Student: The target is a RinA family phage transcriptional activator from Clostridium, and the binder is a nanobody.

Target sequence: MNRYTQEQQIAEWLREYNSYKAGIENLTETLNDLSEEGLGINYDKDPSGPTNKFNSRVENVVIKIDKLNIKHRIKIMTNIVNSVDRALASLTDIQRKIIISRCIEGKYYYQFCYQLCISERTARRIKKEALHQMSIVIFGKE

Starting nanobody: DVQLQESGGGLVQAGGSLRLSCAASGSIFGFFIVGWWRQAPGKEREFVARITGSSITELADSVKGRFTISIDSAENTLALQMNRLKPEDTAVYYCFASTSEDYWGQGTQVTVSS

Folding the sequences together gives this model.
Amino acid sequence: MNRYTQEQQIAEWLREYNSYKAGIENLTETLNDLSEEGLGINYDKDPSGPTNKFNSRVENVVIKIDKLNIKHRIKIMTNIVNSVDRALASLTDIQRKIIISRCIEGKYYYQFCYQLCISERTARRIKKEALHQMSIVIFGKE
Amino acid sequence: DVQLQESGGGLVQAGGSLRLSCAASGSIFGFFIVGWWRQAPGKEREFVARITGSSITELADSVKGRFTISIDSAENTLALQMNRLKPEDTAVYYCFASTSEDYWGQGTQVTVSS
């Protein structure tokens, strides 16, 4: 993956950064709910009879598969968030403010350049330098 | 508007400990950076500790091994545990939080007597 494609991937992760964090929370709650359901709620509905025995066994396998899928999704999203966090920590204060404002919060340059006392042209240059630094942290040097 | 309120400052003897807390009006996890800065009389405000993205912890060299920064999710507070305090730790300690904008607390005085 070349440097341009790496920086585009980071920009996509930054756009979804808050969604990944919220998703991790939601999936963690879902995983906890499935653990509680595994303690009895679905098993109490139809515990008797041969057909219910086979359906209960299939339902237990489905719950286990769902838990594994949820754990995998949490791991993927957590790895992305942690990679972005390490990259953000590597930036200068002005680089970080530009990345947060432009790439995570989606603000237009006129909404934050004035507060930083820089031109839009300067902010675009610093953003590019910041994405390059982040790509080194996340993907390593070429 | 974001409001940050520090507590836990005070007078302590050298070698003692203090725990500072900072309460935020919104979720503490809504900030990209949370941390502590301090300012001694006649000096510039200096970095003490911060957490970036809820997981990346950084401490100033002068406090490494003595101070610990943490987030208490149940209380929605940022904490600074200060152990083995020295007279040179005497300062006003400011809670800091940042999104695209910076927010500062009012400060809490920490005084370490010899």
């Amino acid at each position: 993956m070349n440097r341009y494609t790496q920086e585009q991937q980071i920009a996509e992760w930054l756009r979804e950064y808050n969604s990944y964090k919220a998703g991790i929370e939601n999936l963690t709650e879902t995983l906890n709910d499935l653990s509680e359901e595994g303690l009895g709620i679905n098993y109490d509905k139809d515990p008797s009879g041969p057909t219910n025995k086979f359906n209960s066994r299939v339902e237990n396998v489905v719950i286990k598969i769902d838990k594994l899928n949820i754990k995998h999704r949490i791991k993927i999203m957590t790895n992305i968030v942690n990679s972005v966090d390490r990259a953000l920590a590597s930036l200068t204060d002005i680089q970080r403010k530009i990345i947060i404002s432009r790439c995570i919060e989606g603000k237009y340059y006129y909404q934050f350049c004035y507060q930083l006392c820089i031109s839009e042209r300067t902010a675009r240059r610093i953003k590019k330098e910041a994405l390059h630094q982040m790509s080194i942290v996340i993907f390593g040097k070429e | 508007d974001v409001q940050l309120q520090e507590s836990g400052g005070g007078l302590v003897q050298a070698g003692g400990s203090l725990r500072l807390s900072c309460a935020a009006s919104g979720s503490i996890f809504g900030f990209f950076i949370v941390g502590w800065w301090r300012q001694a009389p006649g000096k510039e405000r200096e970095f003490v500790a911060r957490i970036t993205g809820s997981s990346i912890t950084e401490l100033a060299d002068s406090v490494k091994g003595r101070f610990t920064i943490s987030i208490d999710s149940a209380e929605n507070t940022l904490a600074l545990q200060m152990n083995r305090l020295k007279p040179e730790d005497t300062a006003v300690y400011y809670c800091f939080a940042s999104t695209s904008e910076d927010y500062w607390g009012q400060g809490t005085q920490v005084t370490v007597s010899s």

How does it sit?

Tutor: Every structure and binding effect here is inferred by computation, not observed. Numbering is sequential along each chain, with no antibody scheme.

The site is mostly helical. In CDR1, the binder's F32 rests against target Y17, I100 and I104, I33 lies against R96, and F29's backbone hydrogen-bonds to K21. In CDR2, T52 meets target L88 and A89, I56 covers D85, R86 and A89, and R50 sits near the similarly charged R96. In CDR3, S100 touches target S101 and hydrogen-bonds to E105 and K107, while D102 forms a salt bridge with K97.

Student: Sort the mutation F32A into one of three bins: stronger binder, weaker binder, or no change.

Tutor: Weaker binder, by prediction. The ring lies against target Y17, I100 and I104, and with alanine no reliable pose emerges. A methyl group probably cannot cover that hydrophobic patch.

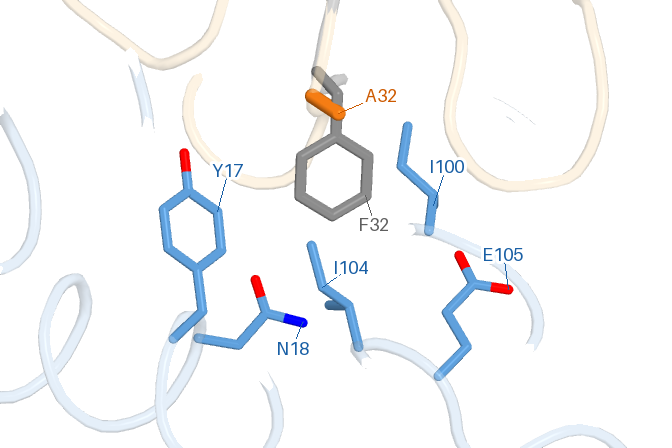
F32A near target Y17, I100 and I104, with the old side chain gray, the new one orange and target residues blue. Each close-up shows one of several predicted models, with close polar atoms joined by dashes; the text follows the consensus of the predictions, so the two can differ.

Student: Do S55Q, I56R and S100Y together do anything to binding?

Tutor: Yes, they are predicted to weaken it, leaving the placement uncertain. S55 only grazes target N82 and D85, but I56R puts a positive charge near target R86, and S100Y replaces a small hydrogen-bonding group with a bulky ring. Either could hurt.

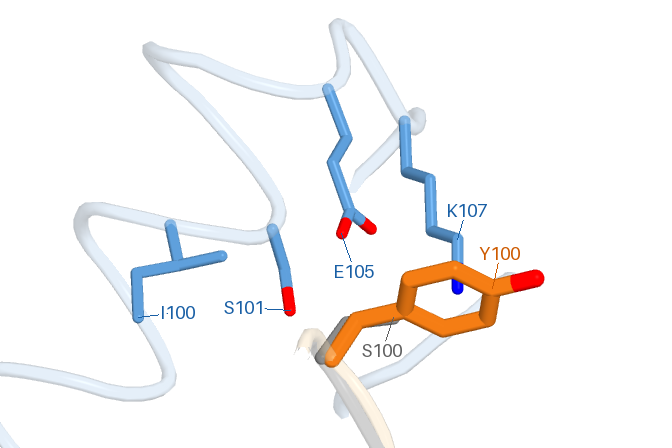
S100Y overlaid on the earlier pose, near target S101, E105 and K107.

Student: What's the binding outcome of F32D with T99D?

Tutor: A predicted reduction, with no dependable pose. T99 only brushes target I100 and E105. One new acid would face F32's hydrophobic patch and the other would approach E105, both plausibly unfavorable.

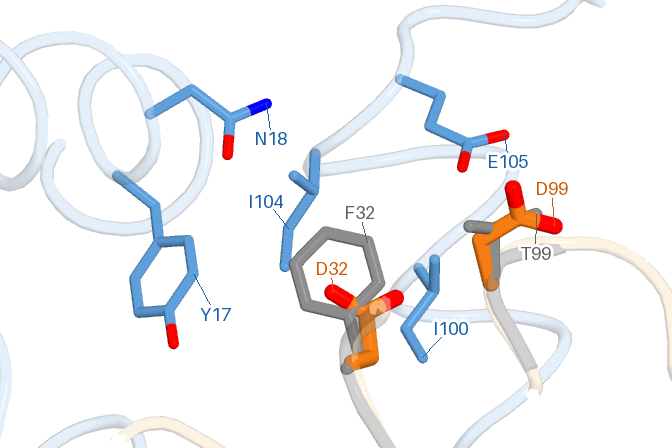
F32D and T99D overlaid on the earlier pose, near target Y17, I100, I104 and E105.

Student: Is the D102S variant a stronger binder?

Tutor: No, it's predicted to be weaker, and its position is unresolved. Serine cannot replace the salt bridge to target K97, which suggests that this charge pair helps anchor CDR3.

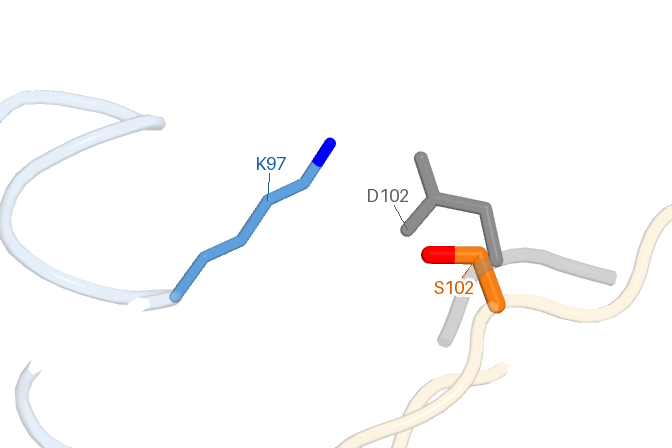
D102S beside target K97.

Student: Is binding preserved, improved, or reduced following S55Y and D102R?

Tutor: Reduced, in the model, with no convincing pose. Tyrosine adds bulk near target N82 and D85, while arginine would turn the attraction to K97 into repulsion. The reversal is a likely cause, though it isn't isolated.

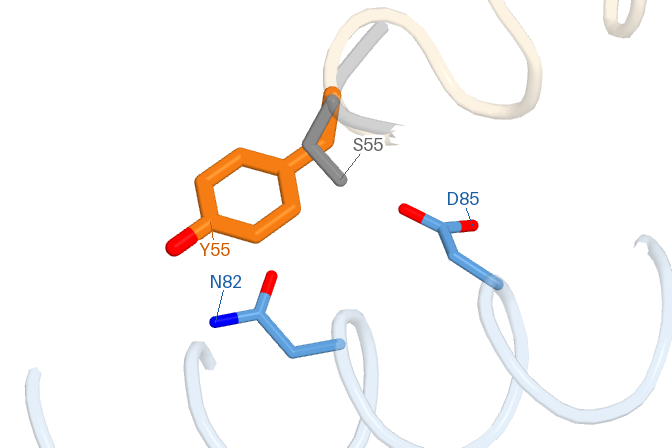
S55Y overlaid on the earlier pose, near target N82 and D85.

Student: Which bin for F29H, I33L and G53V: stronger, weaker, or no change?

Tutor: No change is predicted, so the starting design remains the current lead. H29 keeps the bond to target K21, as a backbone bond can. L33 loosens against R96, and V53 skims K21 where glycine skimmed Y17 and D85. The pose shifts: T52 leaves A89, and F32 trades Y17 and I104 for D85, L88 and R96. Gains and losses may cancel.

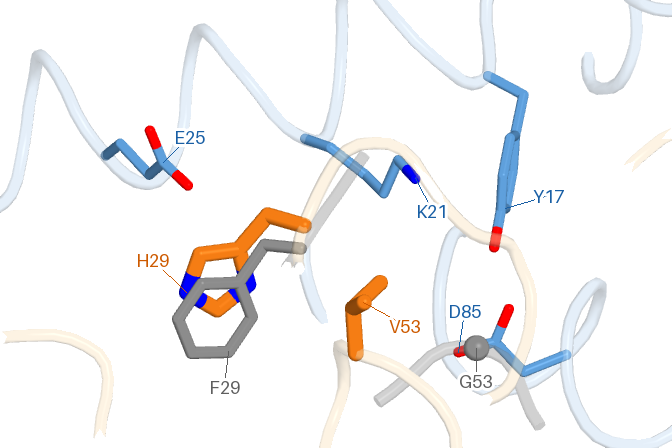
F29H and G53V near target Y17, K21 and D85.

Student: Does R50Y do anything to binding at all?

Tutor: Yes, it weakens predicted binding, and no clear pose remains. Removing a positive charge near target R96 might seem helpful, so the starting contacts don't explain this. Perhaps arginine benefits from the nearby target D93.

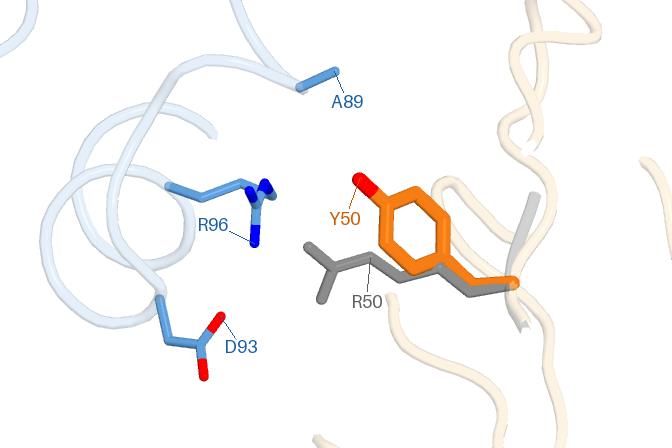
R50Y overlaid on the earlier pose, near target A89, D93 and R96.

Student: What's the outcome of E101L?

Tutor: A predicted improvement, and this becomes the current lead. Glutamate lightly touches target K107 and Q115, and leucine only Q115. F32 moves from Y17 and I104 toward D85, L88 and R96, and the binder's S100 loses its bond to K107. These contacts don't readily explain the gain, although leucine may be cheaper to shield from water than a loosely paired acid.

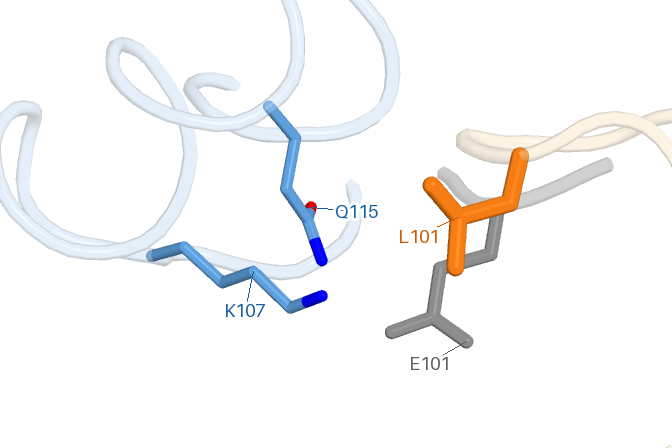
E101L near target K107 and Q115.

Student: Is the L101P variant a stronger binder?

Tutor: No, it's predicted to be much weaker, with no settled pose. The light contact with target Q115 seems too little to account for that. More likely, proline's constrained backbone distorts CDR3.

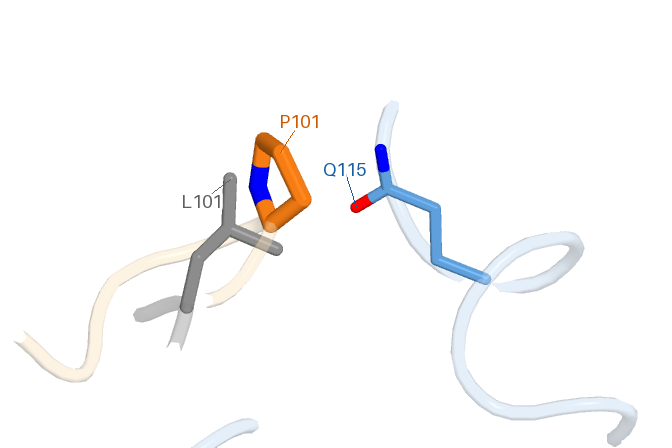
L101P beside target Q115.

Student: Is binding preserved, improved, or reduced following I56K?

Tutor: Greatly reduced, by prediction, and the placement becomes unreliable. In the current lead, I56 leans on target R86. Isoleucine can lie along arginine's carbon chain, whereas lysine probably meets repulsion. The earlier I56R combination fits that reading.

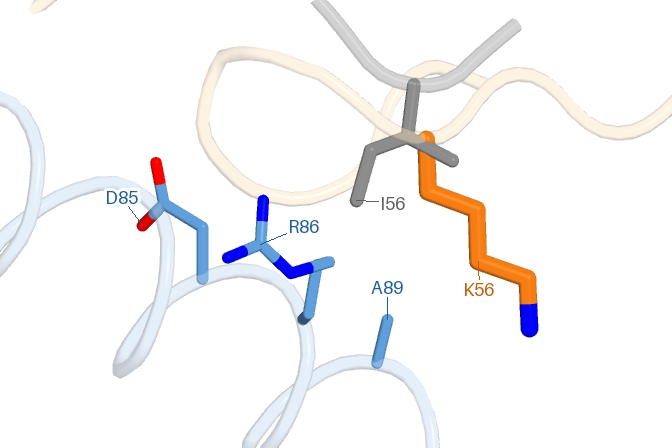
I56K near target D85, R86 and A89.

Student: Sort F32M, T99N and S100G: stronger, weaker, or no change?

Tutor: Weaker in the model, with a shifted pose. M32 touches target Y17 and I100, where phenylalanine reaches D85, L88, R96 and I100. N99 stays peripheral, and G100 lacks serine's hydrogen bond to E105. S54 gains a backbone bond to D85, but T52 leaves A89. Lost packing and the lost E105 bond could both contribute.

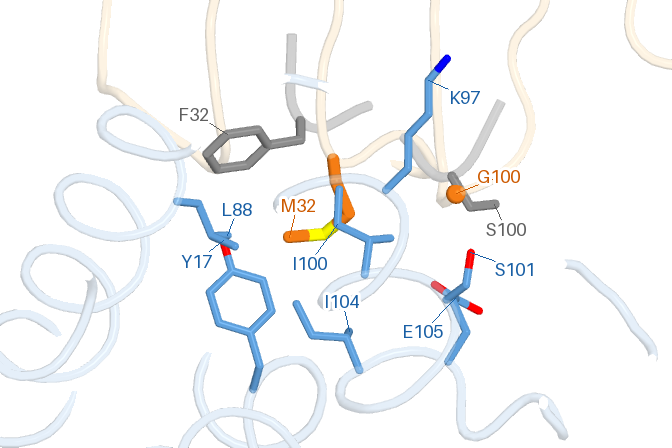
F32M and S100G near target Y17, L88, I100 and E105.

Student: Do F29N, S98P and D102T do anything to binding?

Tutor: Yes, they are predicted to weaken it greatly, leaving no trustworthy pose. F29 and S98 only graze target K21 and K97, respectively. Threonine gives up D102's salt bridge to K97, despite easing the like-charge approach to target D93, and proline may bend the loop.

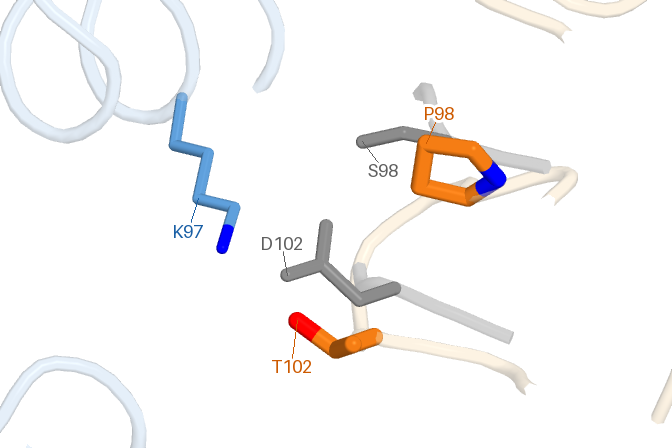
D102T and S98P overlaid on the earlier pose, beside target K97.

Student: What's the outcome of I33V, T99A and S100V?

Tutor: A large predicted reduction, with the pose undetermined. V33 offers less surface to target R96, A99 trims a marginal contact, and V100 has no hydroxyl for target E105. Their shares can't be separated.

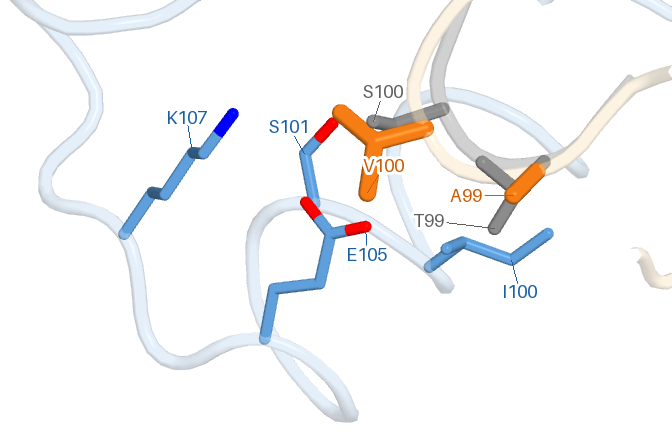
S100V and T99A overlaid on the earlier pose, near target I100, S101 and E105.

Student: Is the variant with S98R, S100W and L101S a stronger binder?

Tutor: No, it's predicted to be far weaker and finds no clear placement. Arginine brings positive charge toward target K97, tryptophan may crowd the spot where serine bonds to E105, and the helpful leucine near Q115 is gone.

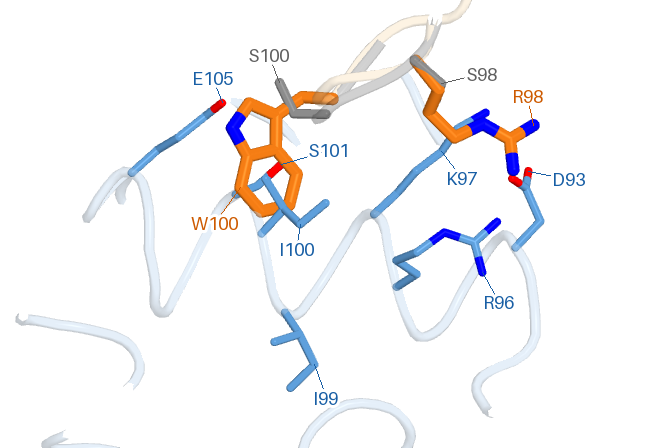
S100W and S98R overlaid on the earlier pose, near target R96, K97, S101 and E105.

Student: Is binding preserved, improved, or reduced following S98P alone?

Tutor: Sharply reduced, by prediction, without a reliable pose. Serine hardly touches target K97, so altered CDR3 shape is the likelier cause. This mutation could by itself account for the drop in the earlier combination containing it.

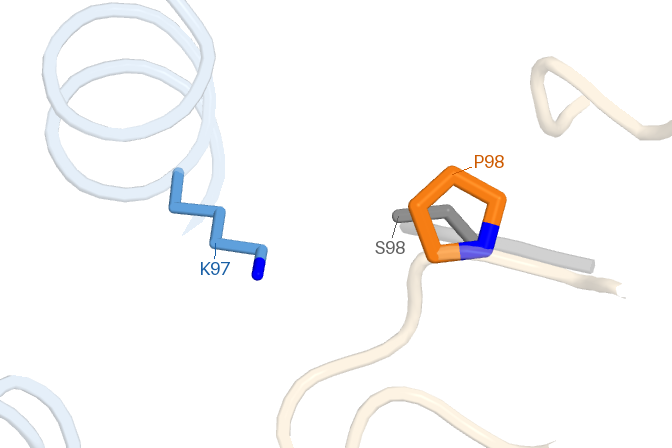
S98P overlaid on the earlier pose, beside target K97.

Student: Which bin for F32K: stronger, weaker, or no change?

Tutor: Much weaker, as modelled, and the pose is lost. The ring lies against target D85, L88, R96 and I100. Lysine would put a charge among hydrophobic groups and near R96. With alanine, aspartate and methionine, this suggests a preference for a broad, nonpolar side chain.

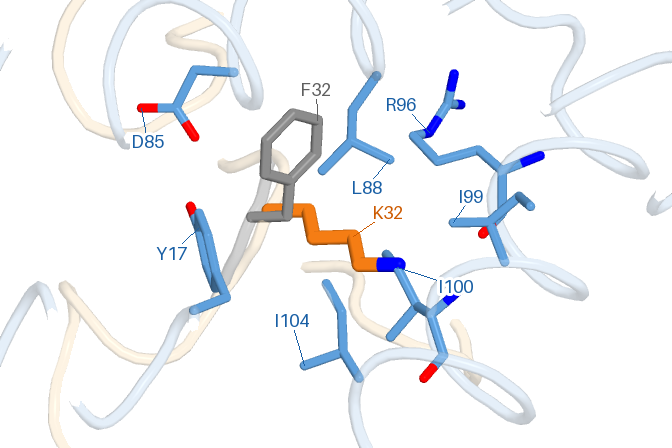
F32K overlaid on the earlier pose, near target D85, L88, R96 and I100.

Student: Do T52S and G53N do anything to binding?

Tutor: Yes, they strengthen predicted binding and join E101L in the current lead. S52 eases away from target A89, while N53 packs and hydrogen-bonds with D85, which glycine only brushes. S54 also meets D85, and R50 gains a salt bridge to D93. F32 trades D85 and R96 for Y17, and I56 leaves R86. The new polar contacts may outweigh those losses, but neither mutation is isolated.

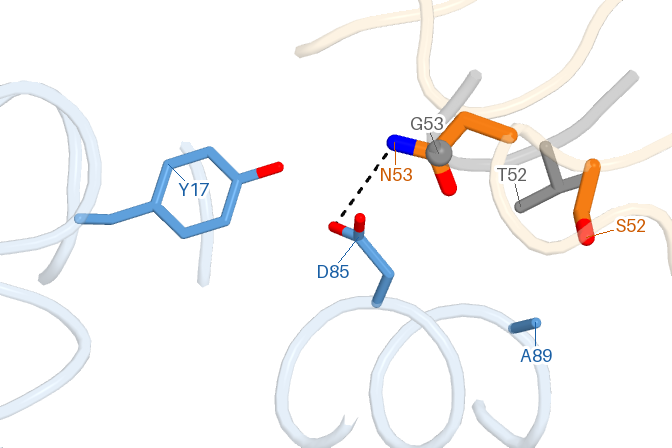
G53N and T52S near target Y17, D85 and A89.

Student: What's the outcome of G30R, I33Y and N53G?

Tutor: A predicted improvement, making this the current lead. Residue 30 has no lasting target contact before or after. Y33 lies against target R96 as isoleucine does, and an aromatic face can suit arginine. Restoring G53 removes asparagine's bond to D85, so that bond is evidently dispensable here. F32 trades Y17 and I100 for D85, A89 and R96, and S54 loses contact with R86. No one mutation can take the credit.

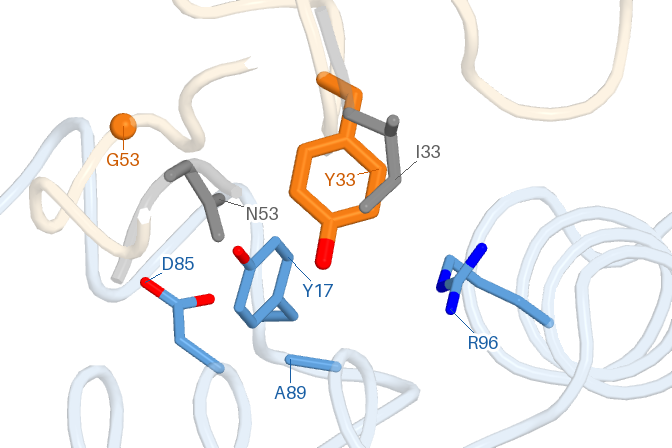
I33Y and N53G near target Y17, D85, A89 and R96.

Student: Which design comes out best overall?

Tutor: That last one, carrying G30R, I33Y, T52S and E101L. It is predicted to bind far better than the start, with moderate confidence in the interface.

Final sequence: DVQLQESGGGLVQAGGSLRLSCAASGSIFRFFYVGWWRQAPGKEREFVARISGSSITELADSVKGRFTISIDSAENTLALQMNRLKPEDTAVYYCFASTSLDYWGQGTQVTVSS

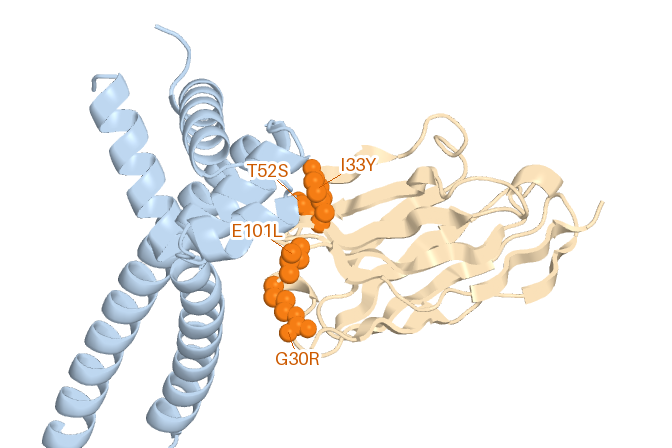
The final complex, with the target pale blue, the binder pale orange and side chains that differ from the start as orange spheres.

Student: So what does this target want from a binder?

Tutor: The predictions favor phenylalanine at 32, against target D85, L88, A89 and R96, and hydrophobic isoleucine at 56 beside R86. They favor charge pairs from binder D102 to target K97 and from binder R50 to target D93. Leucine at 101, against target Q115, is the only mutation that helps when tried alone.

The best design also has Y33 against target R96, a small serine at 52, hydrogen bonds from S54 to target D85 and from S100 to target E105, and F29's backbone bond to target K21. None of these is tested singly, though every combination replacing S100 fares worse.

The predictions argue against small or charged residues at 32, positive charge at 56, tyrosine at 50, losing the acid at 102, and proline at 98 or 101, where even a residue with little target contact may hold the loop in shape.